The target was an RNA-guided endonuclease of the InsQ/TnpB family from Acetobacter pasteurianus.

Target sequence: MKIQKAHVVRLYPSLTQEEFLCQIGGATRFLWNLALEQRQTWGQRHGLNRFSQSKELTQLRSEVDWLKACPSQVLQQVLSDLERAFRNFFARRAGFPKFRKKSRGDSFRFPDGKSALYERLTRNGGRLKLPKLGWVRFRGWRSIPGVIRNVTVRCDAGQWY

Starting binder sequence: MEIKKALAYYEDDDGNERAVEVEVEIPKTDNPSLTHWIILAKTRKKVIEKYGDNFRMLIKILN

Co-folded model of the target and the binder:
């Protein structure tokens, strides 16, 4: 989990929540690699802009069940993140974007909508409300002042953070 | 719906480059960019389902 000051907590999803998180991880990795390939093969022509990419993603999701199940805002964030990666590459601030491999663990982000809802439940733990996941339990709470702007979820060796 | 053939180049689990021909069913659209995306997506999905998650897959549309 990431906030204005990056705070790392451990998530304790239910079995159903974990299955969905795995599906989101797979879907976002799939879309990142797919969009990167399209940029390399198609984008040299009349380049894609984010409005056309957002519209095309909507239609693409209707054709690919792996993408249809994923929260749309998370998938749109993948496209935005890829656009930023290319801008950083052209500005010489970063290397060329890399394809993502499952063995390196999945990571994805729920972008800033308004305030993410969260509650403290115990001395060092609580719950965080995420789109289509409901309340997900976590531990590693300290003092989290203010508003959670966005949430990055990561899987590492079978554990969720 | 129309059928497209694609050749997918991917890296197997042992690090060897492989090539496989795949057929996919594509809805008719008047948007070439979207058509291209759908071909790539369905081809990549078929390769992943059969051969595993390959991060360096390159796809060439044959027709």
């Amino acid at each position: 989990m990431k906030i204005q000051k990056a705070h790392v907590v451990r998530l304790y999803p239910s079995l159903t929540q974990e299955e969905f998180l795995c599906q989101i991880g797979g879907a976002t990795r799939f879309l990142w690699n797919l969009a990167l390939e399209q940029r390399q093969t198609w984008g040299q022509r009349h380049g894609l802009n984010r409005f056309s990419q957002s519209k095309e993603l909507t239609q693409l999701r209707s054709e690919v069940d792996w993408l249809k199940a994923c929260p749309s805002q998370v998938l749109q964030q993948v496209l935005s993140d890829l656009e930023r990666a290319f801008r950083n590459f052209f500005a010489r601030r970063a290397g060329f974007p890399k394809f993502r491999k499952k063995s390196r663990g999945d990571s994805f982000r729920f972008p800033d909508g308004k305030s993410a809802l969260y509650e403290r439940l115990t001395r060092n733990g609580g719950r965080l409300k995420l789109p289509k996941l409901g309340w997900v339990r976590f531990r590693g709470w300290r003092s989290i002042p203010g508003v959670i702007r966005n949430v990055t979820v990561r899987c590492d060796a079978g554990q969720w953070y | 719906m129309e059928i497209k053939k694609a050749l997918a180049y991917y890296e197997d689990d042992d690090g060897n480059e492989r090539a496989v021909e795949v057929e996919v069913e594509i809805p008719k659209t008047d948007n070439p960019s979207l058509t291209h995306w759908i071909i790539l997506a369905k081809t990549r999905k078929k390769v992943i389902e059969k051969y595993g998650d390959n991060f360096r897959m390159l796809i060439k549309i044959l027709n």

All structures and outcomes here were predicted computationally, and none was tested by experiment.

The first candidate, p.Ala41Ile/p.Glu49His, came out far behind the starting design in the prediction. The binder's Ala41 had rested against target Phe30 and Leu34, and its Glu49 against target Trp66. The candidate could not be placed reliably on the target, so crowding by the branched isoleucine was only a guess.

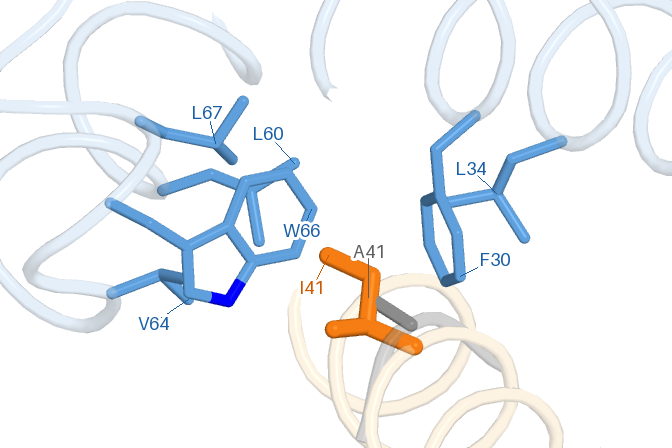
The binder's p.Ala41Ile near target Phe30, Leu34 and Trp66, with the old side chain gray, the new one orange and target residues blue. Only one of the repeated predictions is pictured each time, with dashes for its possible hydrogen bonds; the text counts only contacts that most of the models share.

With p.Leu40Asp/p.Lys42Thr/p.Leu58Lys, predicted affinity fell steeply. Binder Leu40 had packed against target Leu34, Glu37 and Gln38, whereas aspartate reached only Leu34 and plausibly made a poor neighbor for the acidic Glu37. Threonine gave up Lys42's salt bridge to target Glu63. Binder position 58 only grazed the target with either side chain.

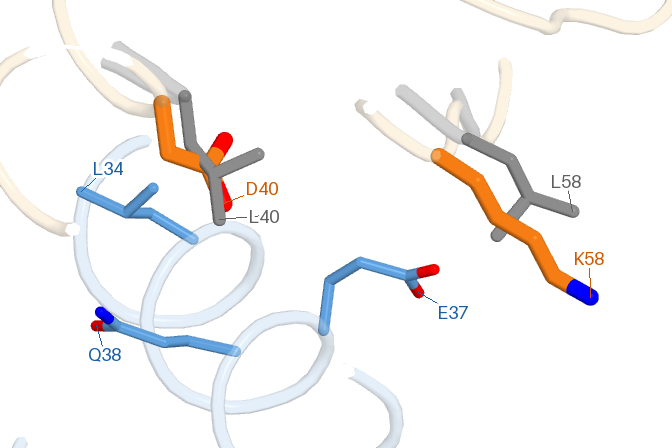
The binder's p.Leu40Asp and p.Leu58Lys with target Leu34, Glu37 and Gln38.

The candidate p.Leu40Met/p.Ile48Lys/p.Phe55Tyr was predicted to be very damaging. Methionine kept leucine's partners, and the binder's Tyr55 gained packing against target Phe99, Arg100 and Lys101. Lysine, however, abandoned Ile48's contacts with target Phe30 and Trp66, suggesting that these rings favored a nonpolar partner. The salt bridge from binder Asp53 to target Arg29 also disappeared.

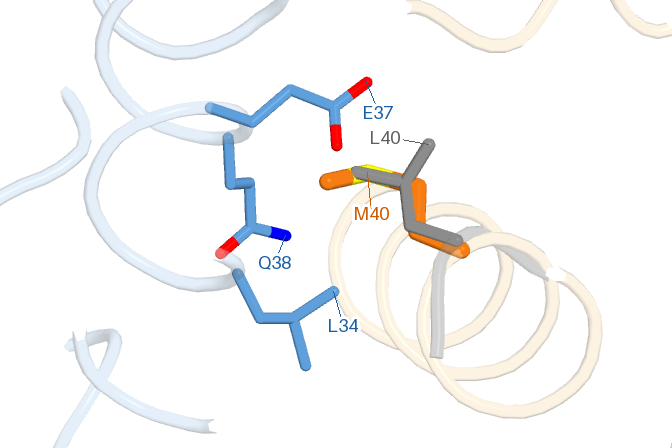
The binder's p.Leu40Met with target Leu34, Glu37 and Gln38.

Next, p.Ile38Leu/p.Asn54Asp/p.Leu58Tyr was predicted to strengthen binding and became the current lead. On the binder's helix, Leu38 added target Leu60 to isoleucine's contact with Glu63. In a binder loop, Asn54 had lacked a steady partner, but aspartate hydrogen-bonded to the backbone of target Lys102 and Ser103 and to the serine side chain. Carboxylates are good hydrogen-bond acceptors, so this may have anchored the loop, although no swap was tested alone. Binder Tyr58 remained peripheral.

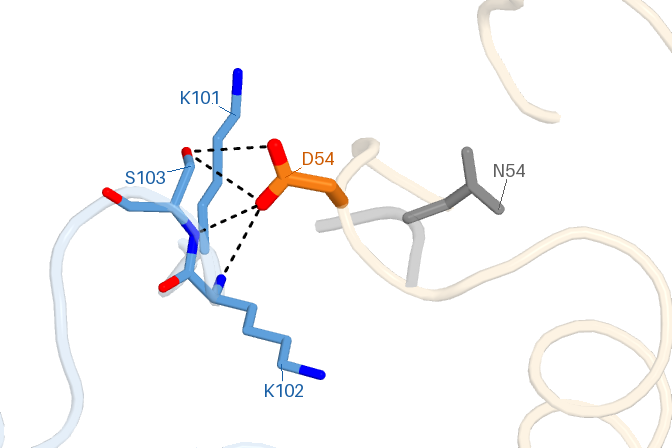
The binder's p.Asn54Asp with target Lys101, Lys102 and Ser103.

The swaps p.Ser33Asp/p.Trp37Phe/p.Tyr58His left predicted affinity about level, and the current lead stayed. Binder Ser33 had hydrogen-bonded to target Glu56; aspartate bonded to target Trp42 instead, but put its negative charge close to Glu56. Binder Phe37 occupied much of tryptophan's site among target Leu34, Gln38 and Leu60, and His58 stayed at the margin. Gains and losses may have cancelled.

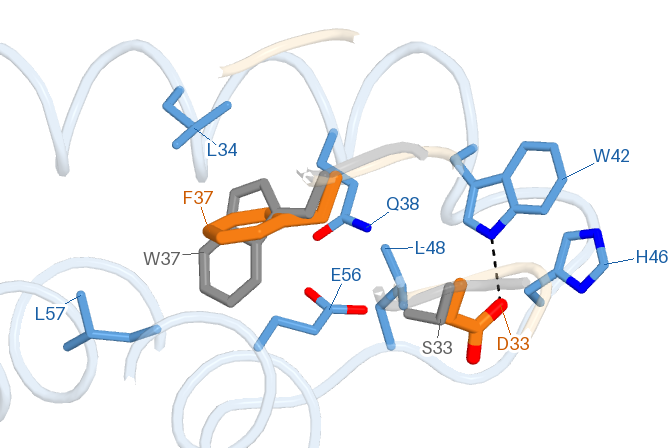
The binder's p.Trp37Phe and p.Ser33Asp with target residues including Leu34, Gln38, Trp42 and Glu56.

Predicted affinity rose with p.Trp37Phe/p.Arg56Asp, which became the current lead. The smaller ring retained target Leu34, Ala35, Gln38, Gln53 and Leu60, dropping only Glu56, so tryptophan's bulk seemed unnecessary. Binder Asp56 touched target Phe99 as arginine had. Its negative charge might have suited the lysine-rich target loop there, but it formed no salt bridge, and the contacts did not settle which swap mattered.

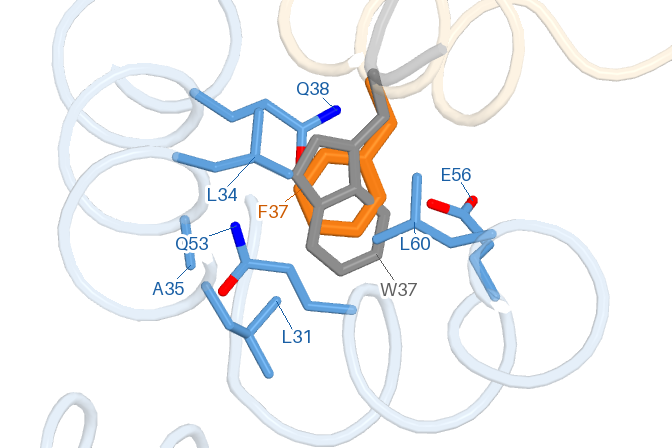
The binder's p.Trp37Phe with target residues including Leu34, Ala35, Gln38, Gln53 and Leu60.

The candidate p.Leu7Ile/p.Tyr10Phe/p.His36Asn came out ahead in the prediction and took over as the current lead. Binder positions 7 and 10 lay on a strand with no steady target contact, so any effect was presumably indirect. Binder Asn36 kept histidine's packing on target Trp42 and traded a hydrogen bond to Thr41 for one to Gln38, a natural pairing of two amides. Binder Leu34 also gained a backbone hydrogen bond with target Glu56.

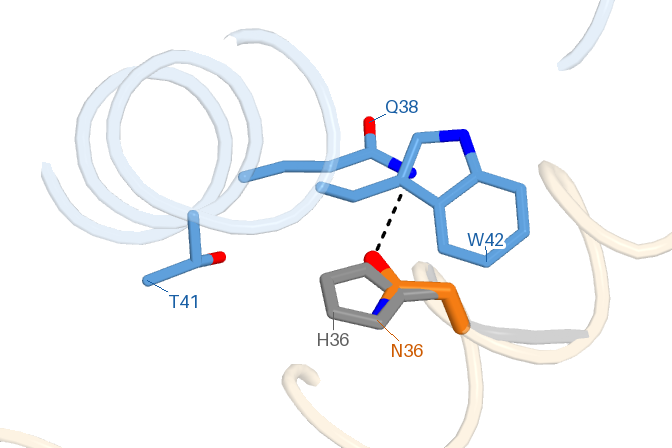
The binder's p.His36Asn with target Gln38, Thr41 and Trp42.

For p.Leu40Ile/p.Lys42Arg, the prediction was much weaker binding. Binder Ile40 touched more of the target than leucine had, adding Leu34 and Glu37 to Gln38. Arginine kept the salt bridge to target Glu63 but lost lysine's packing there, while the binder's Pro27 and Asn31 let go of target Glu63 and Glu56. These modest changes did not readily explain so large a drop.

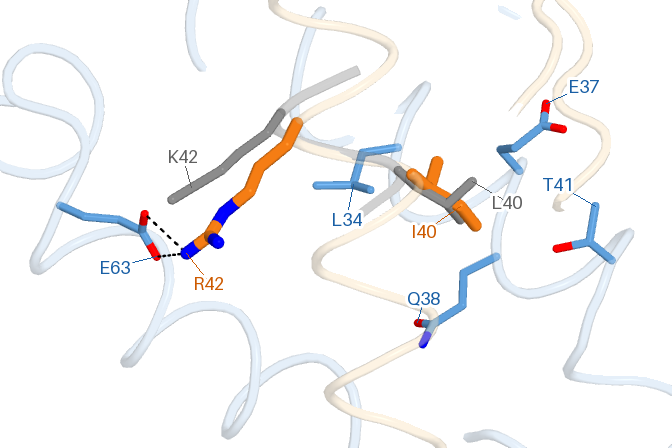
The binder's p.Leu40Ile and p.Lys42Arg with target Leu34, Glu37, Gln38, Thr41 and Glu63.

The combination p.Lys45Arg/p.Ile48Val/p.Phe55Leu was predicted to be very harmful. Binder Arg45 still lay against target Phe30 and Trp66 but lacked lysine's salt bridge to Asp65. Valine, one carbon shorter than Ile48, no longer held either ring, suggesting that reach mattered as well as nonpolar character. Binder Leu55 lost a faint contact with target Lys101, and a new salt bridge from binder Asp56 to that lysine did not rescue the candidate.

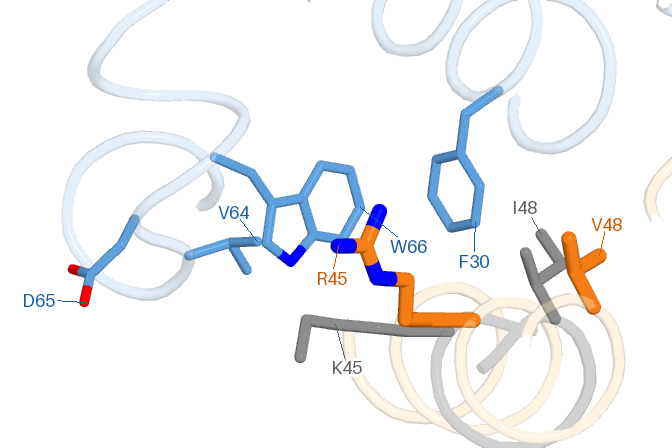
The binder's p.Lys45Arg and p.Ile48Val with target Phe30, Val64, Asp65 and Trp66.

Predicted affinity fell with p.Ala41Leu/p.Asp56Glu. Binder Glu56 kept aspartate's contact with target Phe99, and Leu41 reached beyond alanine's partners to target Leu60 and Val64. Yet the binder's Lys45 and Ile48 both lost target Trp66, and Lys45 lost its salt bridge to Asp65. The larger side chain may have propped the helix away from the target, gaining local contacts at its neighbors' expense.

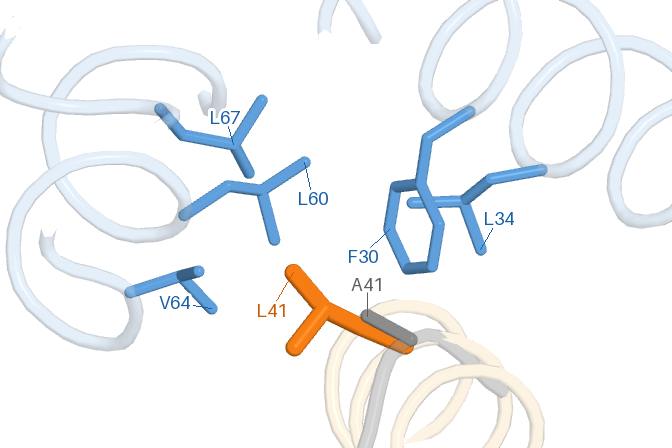
The binder's p.Ala41Leu with target Phe30, Leu34, Leu60, Val64 and Leu67.

The candidate p.Ser33Thr/p.Phe37Arg/p.Leu38Arg finished far behind the current lead in the prediction. No dependable binding arrangement emerged, so its contacts could not be read. The binder's Phe37 and Leu38 had both covered target Leu60, and putting two charges against that greasy surface was a likely problem. The effect of threonine on binder Ser33's hydrogen bonds remained unknown.

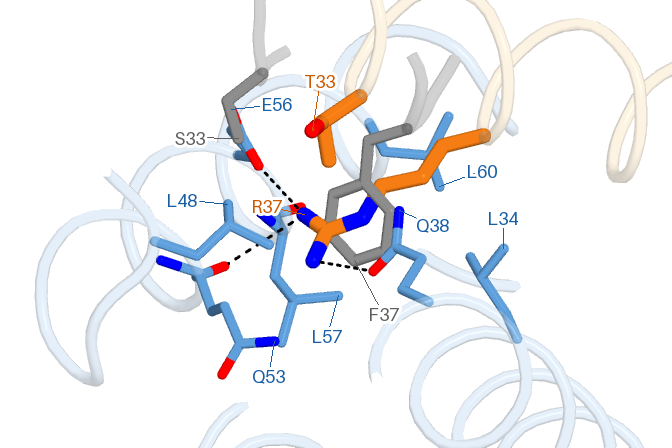
The binder's p.Phe37Arg and p.Ser33Thr with target residues including Leu34, Gln38, Glu56 and Leu60.

Binding was predicted to weaken with p.Ser33Val/p.Phe37Tyr. Binder Val33 kept the backbone hydrogen bond to target Gln38 but, lacking a hydroxyl, lost serine's bond to Glu56. Binder Leu34's backbone bond to that glutamate went too. Binder Tyr37 preserved phenylalanine's packing and added a hydrogen bond to the backbone of target Gln53, which apparently was not enough to compensate.

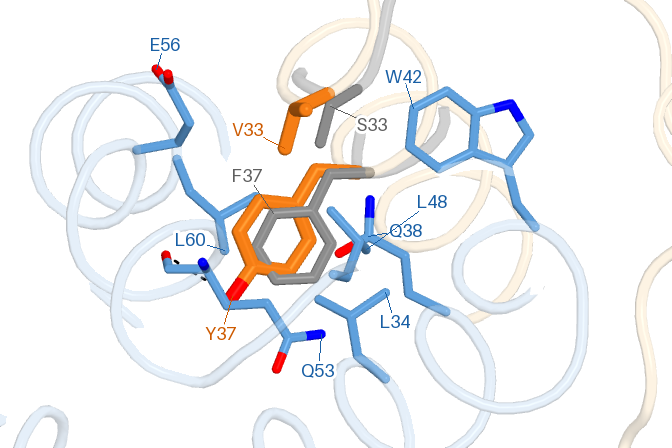
The binder's p.Phe37Tyr and p.Ser33Val with target residues including Gln38, Trp42, Gln53 and Glu56.

The swaps p.Ser33Leu/p.Asn36Leu/p.Arg44Phe were predicted to be severely damaging. The binder's position became uncertain, leaving only the old contacts as a guide. Its Ser33 and Asn36 had hydrogen-bonded to target Glu56 and Gln38, and its Arg44 had formed a salt bridge with target Glu37. None of the nonpolar replacements could supply those side-chain bonds.

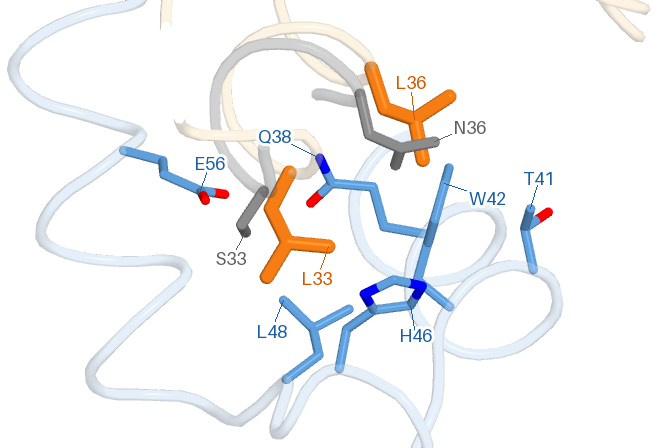
The binder's p.Ser33Leu and p.Asn36Leu with target residues including Gln38, Trp42 and Glu56.

With p.Lys45Arg/p.Asp54Tyr/p.Tyr58His, the candidate came out behind in the prediction. This time binder Arg45 retained both the packing and the salt bridge to target Asp65, so arginine did not inevitably break that link. Binder Tyr54 lost all of aspartate's hydrogen bonds to target Lys102 and Ser103, and His58 left target Phe99, which Tyr58 touched in the current lead. A looser hold on this target loop was the likeliest explanation.

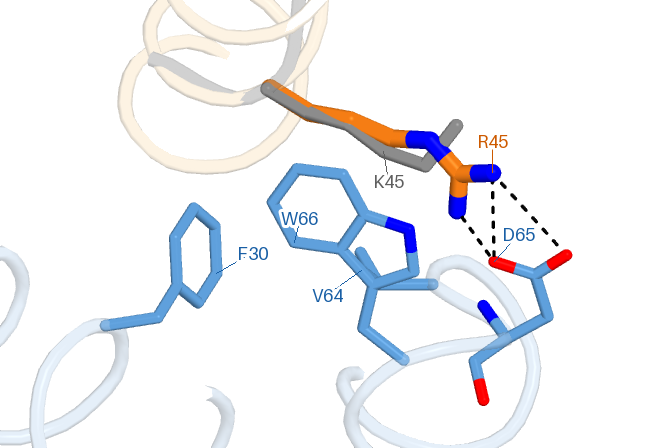
The binder's p.Lys45Arg with target Phe30, Val64, Asp65 and Trp66.

Predicted affinity dropped sharply with p.Phe37Trp/p.Ala41Leu. Binder Leu41 again reached target Leu60 and Val64, while Trp37 exchanged target Glu56 for Leu57. Near the start of the helix, binder Leu34 lost target Glu56 and Pro27 lost target Glu63. Tryptophan had fitted alongside alanine in earlier designs, so enlarging two positions one helical turn apart may have overfilled the site.

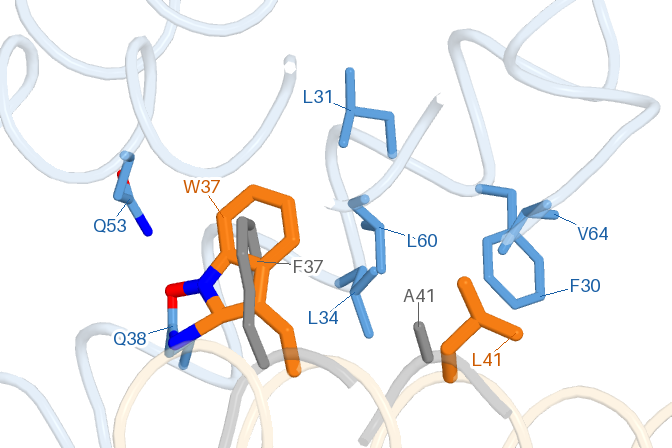
The binder's p.Phe37Trp and p.Ala41Leu with target residues including Phe30, Leu34, Leu60 and Val64.

The candidate p.Asn36Leu/p.Phe37Tyr/p.Lys45Glu was predicted to weaken binding greatly. The binder shifted on the target, and its Ser33 lost both hydrogen bonds. Binder Leu36 gave up asparagine's hold on target Gln38 and Trp42, while Tyr37 slipped off target Gln53 and Glu56. Binder Glu45 kept only target Trp66; reversing the charge removed the salt bridge to Asp65 and probably introduced repulsion.

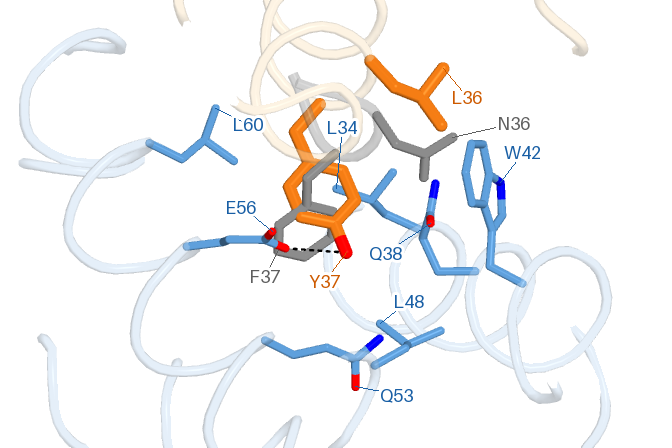
The binder's p.Phe37Tyr and p.Asn36Leu with target residues including Leu34, Gln38, Trp42 and Leu60.

The best design overall carried p.Leu7Ile/p.Tyr10Phe/p.His36Asn/p.Trp37Phe/p.Ile38Leu/p.Asn54Asp/p.Arg56Asp/p.Leu58Tyr. It came out far ahead of the start in the prediction, with a confidently modelled interface.

Final binder sequence: MEIKKAIAYFEDDDGNERAVEVEVEIPKTDNPSLTNFLILAKTRKKVIEKYGDDFDMYIKILN

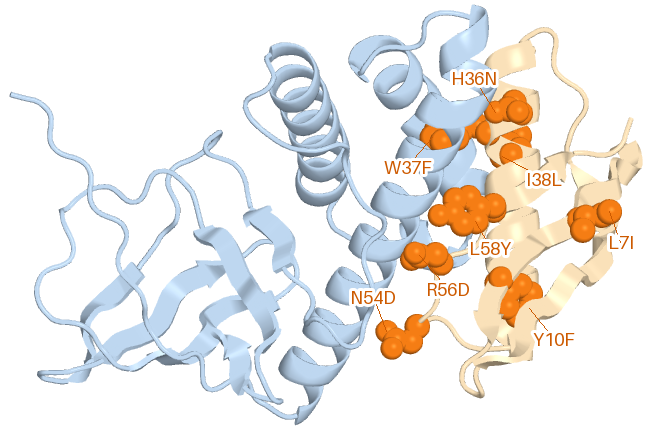
The whole final complex, with the target pale blue, the binder pale orange and side chains that differ from the start as orange spheres.

Although swaps were always tested in groups, the predictions favored a binder helix with closely sized nonpolar side chains: Phe37 and Leu38 over target Leu60, a small Ala41 against target Phe30 and Leu34, Ile48 reaching target Phe30 and Trp66, and leucine retained at 40. Around these, they favored small hydrogen-bonding residues, with binder Ser33 and Asn36 meeting target Glu56 and Gln38, and positive charges, with binder Lys42, Arg44 and Lys45 facing target Glu63, Glu37 and Asp65. Beyond the helix, the preferred binder set Asp53 against target Arg29, Asp54 against target Lys102 and Ser103, and Asp56 and Tyr58 against target Phe99.

The predictions disfavored candidates that enlarged binder position 41, shortened 48, put charges at 37, 38 or 48, or removed the polar side chains at 33, 36, 44 and 54 or the positive charges at 42 and 45. Extra contacts at one position were a poor guide when established ones were lost elsewhere.